The target is a nucleoside triphosphate pyrophosphohydrolase from Enterobacterales, an enzyme family that hydrolyzes nucleoside triphosphates; the chain used here may be one domain of it. The binder is a nanobody of 113 residues. Both chains are numbered sequentially from their first residue, not by an antibody scheme.

Target sequence: MTQSTPLQRLLNIMKTLRDPQNGCPWDRKQTFATIAPYTLEETYEVLDAIERQDYADLRDELGDLLFQVVFYAQMGQEQGLFDFDEVCNAISDKLERRHPHIFGDADAAG

Starting binder sequence: QVQLQESGGGLVQAGGSLRLSCAASGNIRDLKVMGWYRQAPGKEREFVAAIAWRGFATYADSVKGRFTISRDNAKNTVYLQMNSLKPEDTAVYYCASDYGEYWGQGTQVTVSS

This is the structural model for those sequences.
Amino acid sequence: MTQSTPLQRLLNIMKTLRDPQNGCPWDRKQTFATIAPYTLEETYEVLDAIERQDYADLRDELGDLLFQVVFYAQMGQEQGLFDFDEVCNAISDKLERRHPHIFGDADAAG
Amino acid sequence: QVQLQESGGGLVQAGGSLRLSCAASGNIRDLKVMGWYRQAPGKEREFVAAIAWRGFATYADSVKGRFTISRDNAKNTVYLQMNSLKPEDTAVYYCASDYGEYWGQGTQVTVSS
Repeated sequence: MTQSTPLQRLLNIMKTLRDPQNGCPWDRKQTFATIAPYTLEETYEVLDAIERQDYADLRDELGDLLFQVVFYAQMGQEQGLFDFDEVCNAISDKLERRHPHIFGDADAAG
Repeated sequence: QVQLQESGGGLVQAGGSLRLSCAASGNIRDLKVMGWYRQAPGKEREFVAAIAWRGFATYADSVKGRFTISRDNAKNTVYLQMNSLKPEDTAVYYCASDYGEYWGQGTQVTVSS
């Protein structure tokens, strides 16, 4: 039996929650603007867990923060703006450009 | 669990004002975002305004400049100041929190012309 990765499982949950007919009435009606206050609060909860050195709570709060990114990516995909892979590729491309001492040998000359 | 109780609804003439309150009680430690939704007869429930614990607020375009959301965290209460009311603001107004997990019973706002 082929199982989805934990990340794919989370992405599928978010898609299901926003299903127009069978999704959660609250989740499927949200917008970038209405989710934004949650993103603020979840970020501060990560910082608080770090300050308290509570690493079990940090794991859980990182999950809540990750869910914000997944939420935005799902909404972006529904509107044809971007998807989760594009968000990941955008930051990956940026990090490679900023660290040529690590990744600069990937070209055909290397 | 969390209980949300709305108050402050009523009948008002167009151009008037009302102030809604939503008091939270119970296990309230994790009320990160509180907000208001409304539902007019024959229409779907729609977003009105929301406010984070730290004061970041968002509004539906239809109410920007007329409605102000605020919260008193010491009292676990969120407020909606509604000014310049129009007949199209007539609806049952619901308080909600934290990803739609908790909802109040609703309070009727009726704006007469």

The structures and the outcomes below are all computed: nobody has made these binders or tested them, so every effect on binding is a prediction.

In the starting model, the nanobody sits on a mostly helical face of the target. One part of that face is acidic, with Glu41, Glu42, Glu45 and Asp64. The binder's Lys32, in the first loop (CDR1), forms salt bridges with the last three, while Arg54, in the second loop (CDR2), pairs with Glu41. Another part is largely nonpolar. There, the binder's Val33 packs on Pro37 and Tyr38, Phe56 on Ala36, Pro37 and Leu40, and Thr58 on Pro37. In the third loop (CDR3), Tyr99 packs on Trp26 and Tyr38 and hydrogen-bonds to Glu42 and Gln68. Framework residues add contacts at the edge, among them Glu44, which pairs with the target's Lys29.

## Variant 1: Phe56Trp and Thr58Ser

Scored against the starting design, the Phe56Trp, Thr58Ser variant is predicted to be detrimental, so the start remains the best design so far. Both swaps are in CDR2, where Phe56 packs on the target's Ala36, Pro37 and Leu40, and Thr58 on Pro37. The model places neither new side chain reliably, so their contacts are unknown. One possible reason is size: tryptophan is bulkier than phenylalanine, and serine offers less nonpolar surface than threonine.

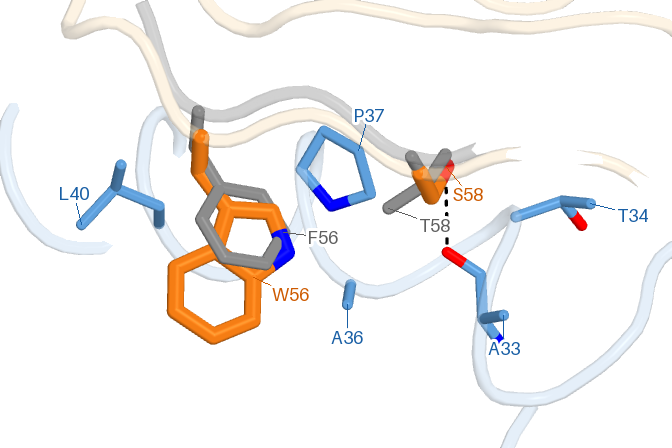
Phe56Trp and Thr58Ser near the target's Ala36, Pro37 and Leu40, with the old side chains gray, the new ones orange and the target's residues blue. Dashes in these pictures mark polar contacts in a single prediction; the text counts only contacts that most of the models share.

## Variant 2: Thr58Glu and Tyr99Leu

Against the target, the Thr58Glu, Tyr99Leu form is predicted to perform worse than the best design so far, which is still the start. Thr58 packs on Pro37. Tyr99 does more: it packs on Trp26 and Tyr38, hydrogen-bonds to Glu42 and Gln68, and bonds to Tyr38 through its own backbone. No dependable placement emerges for the new residues. Leucine has neither an aromatic ring nor a hydroxyl, so it probably cannot replace tyrosine's side-chain contacts, while Glu58 would bring a charge to a nonpolar spot. The pair cannot be separated.

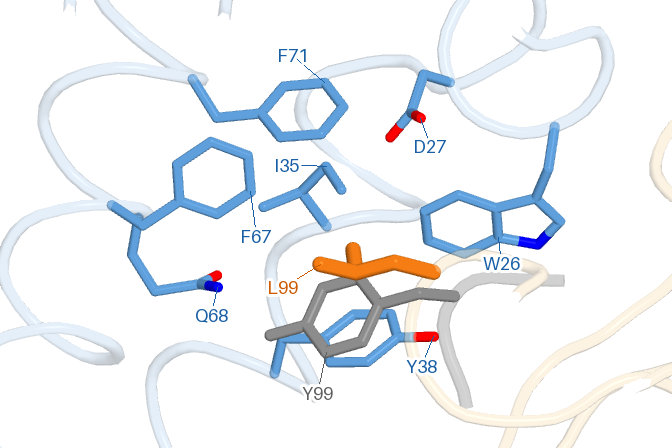
Tyr99Leu beside the target's Trp26, Tyr38, Phe67 and Gln68.

## Variant 3: Val33Trp and Tyr99Phe

The interface with the target after Val33Trp and Tyr99Phe is plausibly less stable, by prediction, and the start stays in place. Val33, in CDR1, packs on Pro37 and Tyr38. Again the new contacts cannot be read with confidence. Phenylalanine keeps the ring of Tyr99 but lacks the hydroxyl needed for side-chain hydrogen bonds to Glu42 and Gln68. Tryptophan is much larger than valine and may not fit. Either swap, or both, could be responsible.

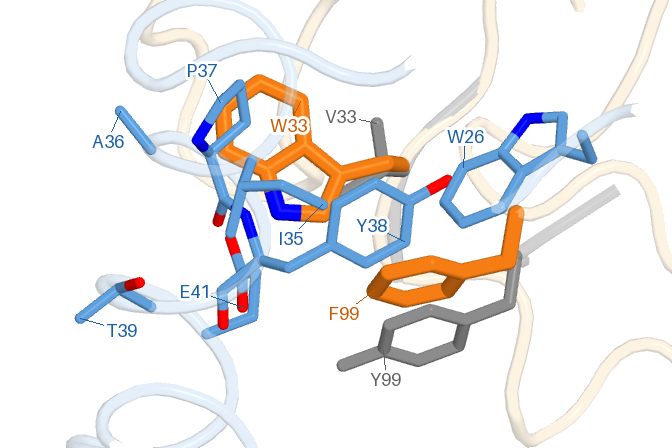
Val33Trp and Tyr99Phe, laid onto the earlier design's pose, near the target's Trp26, Pro37, Tyr38 and Glu41.

## Variant 4: Lys32Arg and Trp53Arg

Scored against the start, the Lys32Arg, Trp53Arg variant is predicted to be beneficial, and it becomes the best design so far. Lys32 already pairs with Glu42, Glu45 and Asp64; Arg32 pairs with Glu42, Glu61 and Asp64 and also packs on Glu45. In CDR2, Trp53 packs on Glu41 and bonds to it through its backbone. Arg53 keeps both contacts and adds salt bridges with Glu41 and Glu45. The likely gain is a positive charge at position 53, facing acidic residues, though the two swaps were made together.

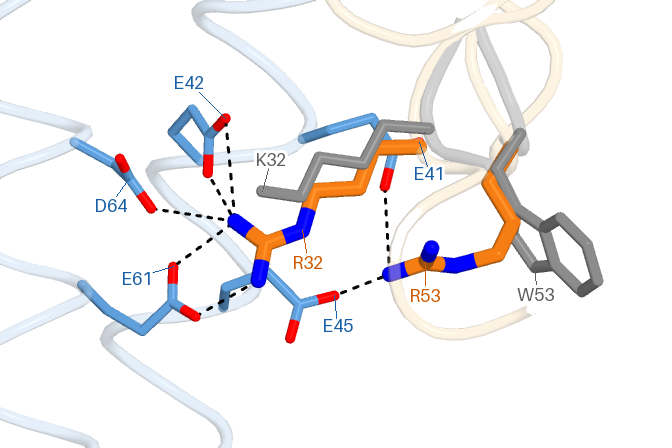
Lys32Arg and Trp53Arg facing the target's Glu41, Glu42, Glu45, Glu61 and Asp64.

## Variant 5: Ile28Glu and Met34Ile

Against the target, the Ile28Glu, Met34Ile form is predicted to perform better than the best design so far, and it is carried forward. Both positions are in CDR1, yet neither has a steady contact with the target before or after the change. The one recorded difference is a loss: Arg53 no longer packs on Glu41. The contacts therefore do not explain the improvement.

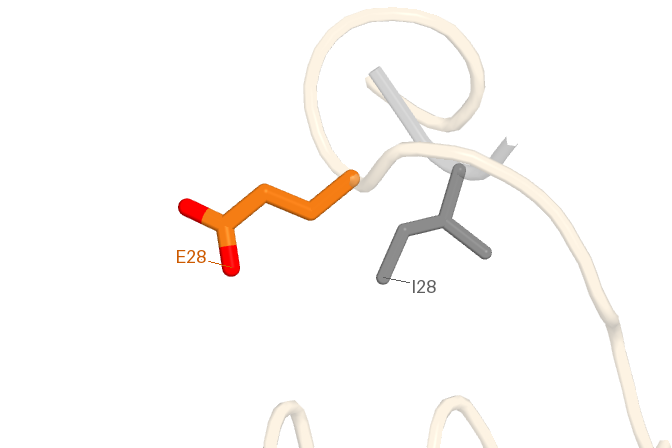
Ile28Glu, with no target residue close enough to be drawn.

## Variant 6: Phe56Met and Asp98Arg

The interface with the target after Phe56Met and Asp98Arg is predicted to be plausibly more stable, and this variant takes over as the best design so far. Met56 still packs on Ala36 and Leu40 but gives up Pro37. Position 98, in CDR3, only grazes Tyr38 with either residue. Nearby, Arg54 gains a salt bridge with Glu45 while the binder's Arg29 loses one. Replacing an acidic residue with a basic one may suit the acidic target, but the contacts do not settle which swap helps.

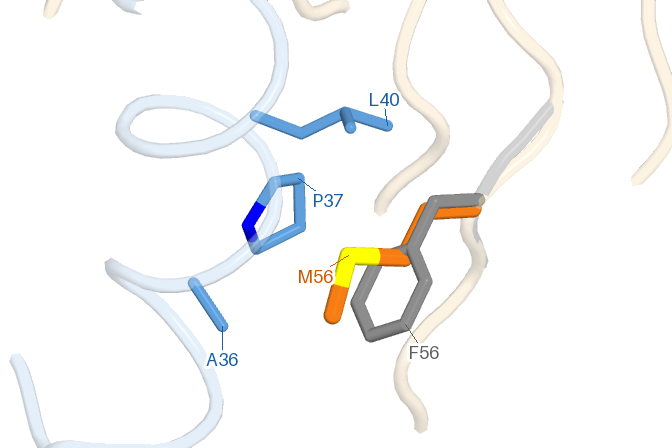
Phe56Met near the target's Ala36, Pro37 and Leu40.

## Variant 7: Thr58Asp and Arg98His

Scored against the best design so far, the Thr58Asp, Arg98His variant is predicted to be strongly detrimental, and it is dropped. Thr58 packs on Pro37, and Arg98 has only a marginal contact with Tyr38. Where the new side chains settle is uncertain. Aspartate would put a negative charge beside a nonpolar residue, a plausible cost, as with glutamate here earlier.

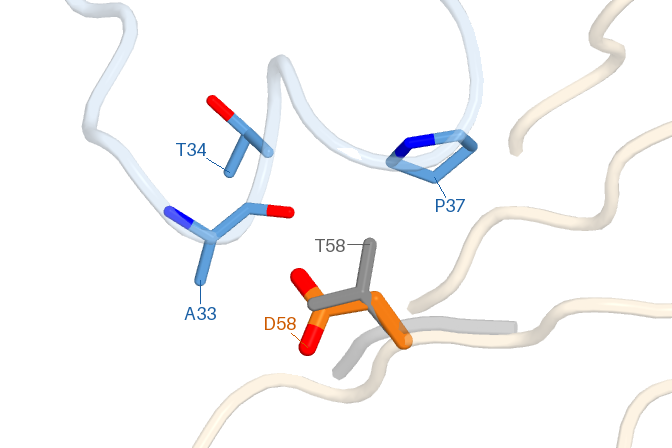
Thr58Asp near the target's Ala33, Thr34 and Pro37.

## Variant 8: Leu31Asn and Thr58Val

Against the target, the Leu31Asn, Thr58Val form is predicted to perform better than the best design so far, and replaces it. Asn31, like Leu31, has no steady contact with the target. Val58 keeps Thr58's packing on Pro37 and adds Ala33. Met56 regains Pro37, and the salt bridge to Glu45 passes back from Arg54 to Arg29. Valine, which lacks threonine's hydroxyl, probably suits this nonpolar patch better, though Leu31Asn may also contribute.

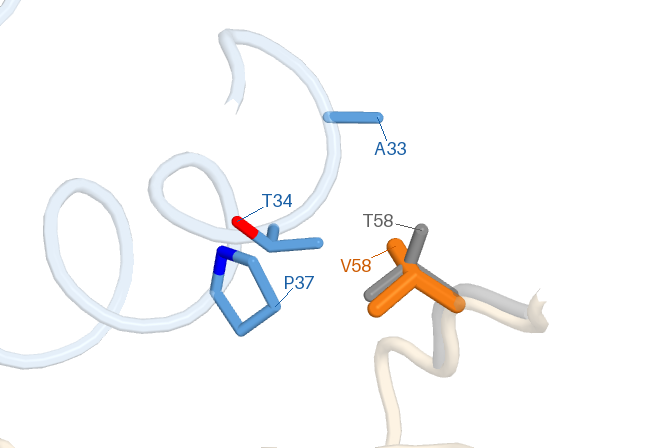
Thr58Val near the target's Ala33, Thr34 and Pro37.

## Variant 9: Arg32Leu and Tyr99Pro

The interface with the target after Arg32Leu and Tyr99Pro is predicted to be plausibly far less stable, so the best design so far stands. Arg32 now pairs with Glu42, Glu45, Glu61 and Asp64; Leu32 only packs, on Glu41 and Glu45. Pro99 loses all of Tyr99's hydrogen bonds and is left just near Trp26. Arg98 newly packs on Trp26 and Tyr38, apparently without making up the loss. Leucine has no charge to offer the acidic patch, but the two losses cannot be weighed separately.

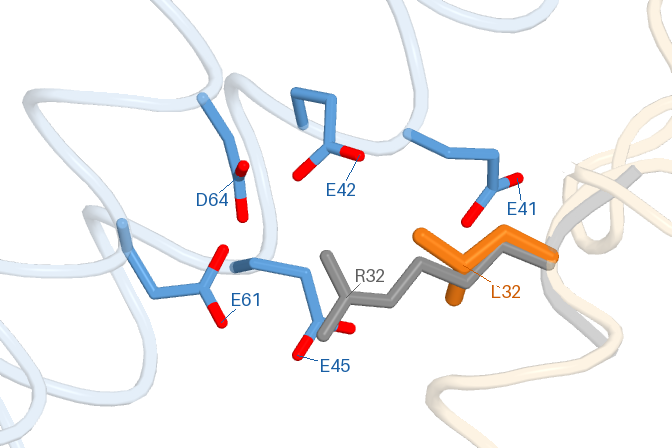
Arg32Leu facing the target's Glu41, Glu42, Glu45, Glu61 and Asp64.

## Variant 10: Arg32Tyr and Arg54Phe

Scored against the best design so far, the Arg32Tyr, Arg54Phe variant is predicted to be severely detrimental and is set aside. Tyr32 packs on Glu41 and Glu45 but forms no salt bridges. Phe54 still packs on Tyr44, yet loses both the salt bridge and the backbone hydrogen bond to Glu41. Two positive charges vanish from an acidic surface, which likely outweighs Val33's new packing on Glu41.

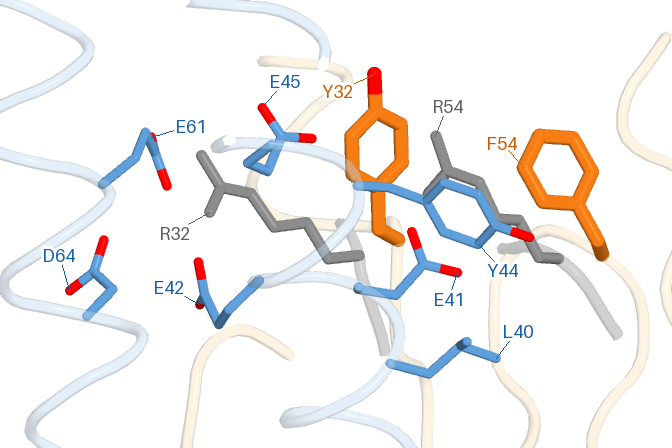
Arg32Tyr and Arg54Phe near the target's Glu41, Glu42, Tyr44, Glu45 and Asp64.

## Variant 11: Met56Val and Tyr99Phe

Against the target, the Met56Val, Tyr99Phe form is predicted to perform far worse than the best design so far, which is kept. Met56 packs on Ala36, Pro37 and Leu40; Tyr99 packs on Trp26, Tyr38 and Phe67 and hydrogen-bonds to Glu42 and Gln68. The replacements have no trustworthy position in the model. Valine is shorter than methionine and may reach less of the patch, and phenylalanine again lacks the hydroxyl.

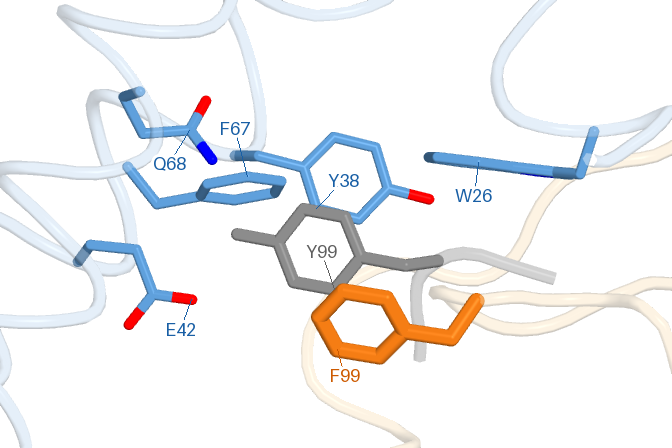
Tyr99Phe near the target's Trp26, Tyr38, Glu42, Phe67 and Gln68.

## Variant 12: Val33Thr and Arg53Asp

The interface with the target after Val33Thr and Arg53Asp is predicted to be plausibly much less stable, and the best design so far is unchanged. Val33 packs on Pro37 and Tyr38, while Arg53 pairs with Glu41 and Glu45. The new contacts are unresolved. Asp53 would set a negative charge near two glutamates, a likely source of repulsion; threonine is also more polar than valine.

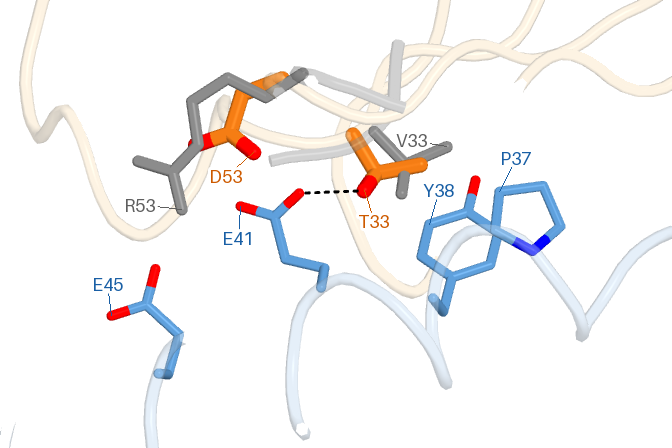
Val33Thr and Arg53Asp near the target's Pro37, Tyr38, Glu41 and Glu45.

## Variant 13: Ala52Asp and Met56Phe

Scored against the best design so far, the Ala52Asp, Met56Phe variant is predicted to be heavily detrimental and goes no further. Phe56 packs on the same Ala36, Pro37 and Leu40 as Met56. Asp52 still packs on Pro37 and Glu41, but its negative charge now lies close to that of Glu41. Arg54 also loses its backbone hydrogen bond to Glu41. Charge repulsion is the likelier reason, though Met56Phe is not cleared.

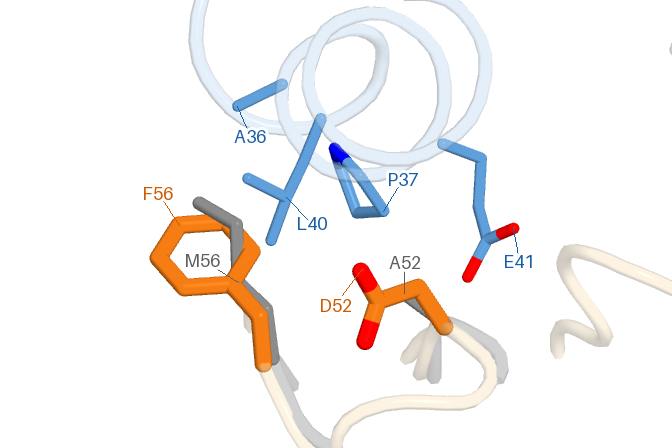
Ala52Asp and Met56Phe near the target's Ala36, Pro37, Leu40 and Glu41.

## Variant 14: Arg53Asn and Arg54Lys

Against the target, the Arg53Asn, Arg54Lys form is predicted to perform far worse than the best design so far, which remains. Asn53 keeps only the backbone hydrogen bond to Glu41. Lys54 keeps its own and packs on Leu40 and Tyr44, but no longer forms a salt bridge. Arg32 loses its pairing with Asp64 as well. The probable cause is the loss of charge pairing across the acidic patch.

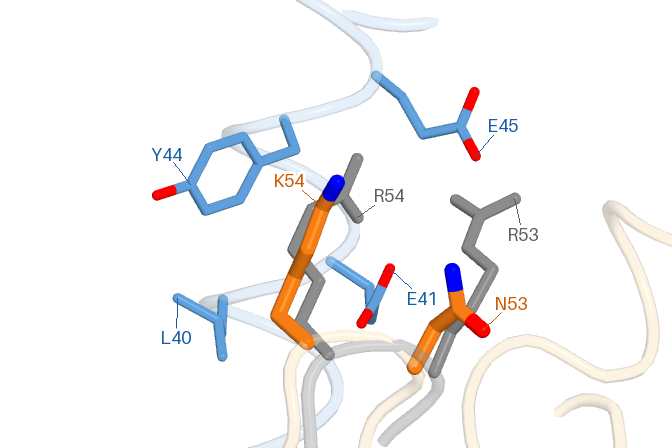
Arg53Asn and Arg54Lys near the target's Leu40, Glu41, Tyr44 and Glu45.

## Variant 15: Val33Tyr and Gly100Tyr

The interface with the target after Val33Tyr and Gly100Tyr is predicted to be plausibly far less stable, so the best design so far holds. Val33 packs on Pro37 and Tyr38, and Gly100, in CDR3, lies only at the margin of Trp26. The model leaves both tyrosines unsettled. Each is far larger than the residue it replaces, so crowding is possible.

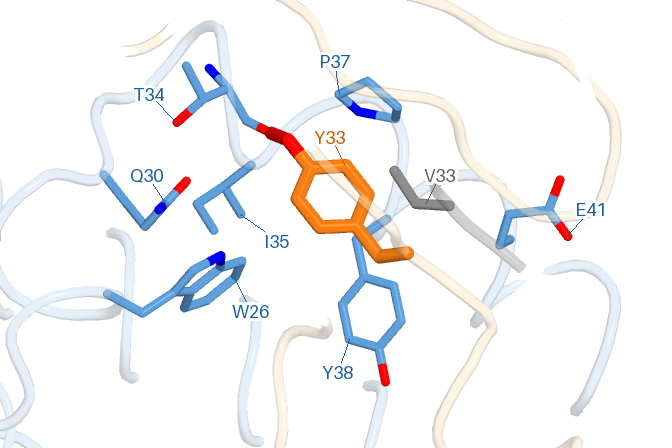
Val33Tyr near the target's Trp26, Pro37, Tyr38 and Glu41.

## Variant 16: Arg32Ile and Arg53Asp

Scored against the best design so far, the Arg32Ile, Arg53Asp variant is predicted to be profoundly detrimental and is not adopted. Ile32 packs on Glu41 and Glu42 without any salt bridge. Asp53 keeps its packing and backbone hydrogen bond to Glu41, but brings like charge near it. Losing two positive charges and adding a negative one plausibly accounts for the result.

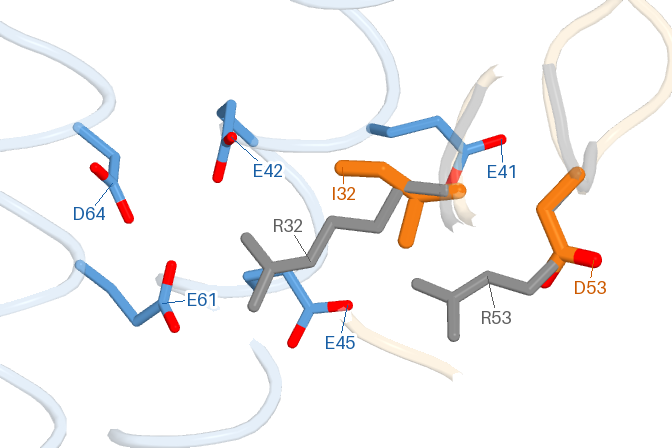
Arg32Ile and Arg53Asp facing the target's Glu41, Glu42, Glu45, Glu61 and Asp64.

## Variant 17: Arg53Lys and Arg54Phe

Against the target, the Arg53Lys, Arg54Phe form is predicted to perform far worse than the best design so far. Lys53 keeps the positive charge, but in the model only its backbone hydrogen bond to Glu41 remains. Phe54 packs on Glu41 and Tyr44 and keeps its backbone bond, but cannot form a salt bridge. The lost charge pairing is the likely reason.

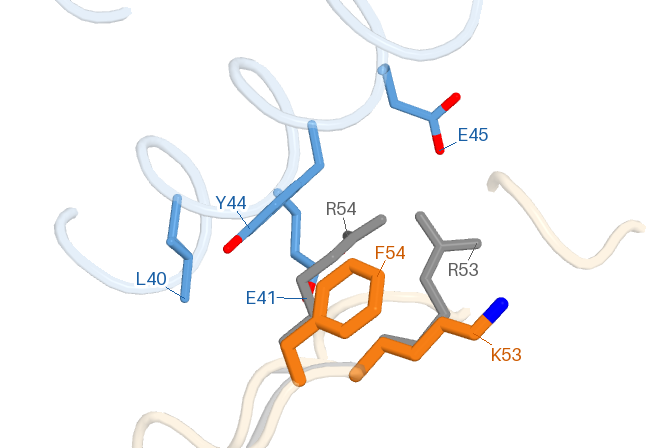
Arg53Lys and Arg54Phe near the target's Leu40, Glu41, Tyr44 and Glu45.

## The final design

The overall best is the design reached with Leu31Asn and Thr58Val. It carries eight swaps: Ile28Glu, Leu31Asn, Lys32Arg, Met34Ile, Trp53Arg, Phe56Met, Thr58Val and Asp98Arg. It is predicted to be far better than the start.

Final binder sequence: QVQLQESGGGLVQAGGSLRLSCAASGNERDNRVIGWYRQAPGKEREFVAAIARRGMAVYADSVKGRFTISRDNAKNTVYLQMNSLKPEDTAVYYCASRYGEYWGQGTQVTVSS

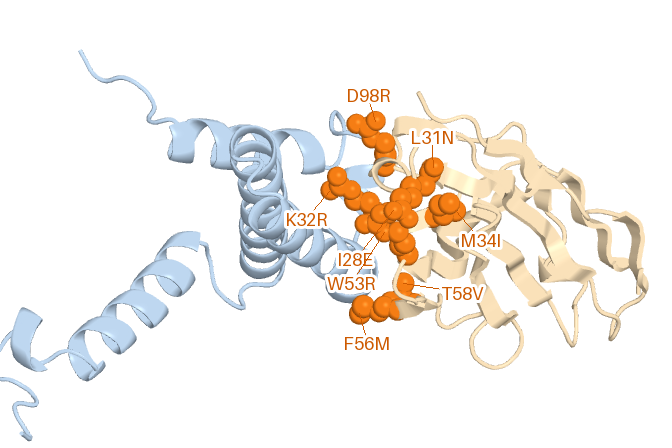
The whole final complex, with the target pale blue, the binder pale orange and the side chains that differ from the start shown as orange spheres.

## What this target wants from a binder

The predictions favor a binder that meets the acidic patch, Glu41, Glu42, Glu45, Glu61 and Asp64, with arginines at positions 32, 53 and 54. Uncharged replacements there fared badly, as did aspartate at 53, and lysine at 53 or 54 did not hold the salt bridges in the models. Negative charge is also best avoided at position 52, where alanine sits close to Glu41.

Beside that patch, the predictions favor modest nonpolar side chains: valine at 33, methionine at 56 and valine at 58. Larger residues at 33 and acidic ones at 58 appear only in variants that scored worse. At position 99 they favor tyrosine, whose ring and hydroxyl both make contacts; leucine, phenylalanine and proline all came with losses.

Every variant carried two swaps, so these lessons rest on patterns, not on isolated effects. The gain that came with Ile28Glu and Met34Ile remains unexplained by contacts.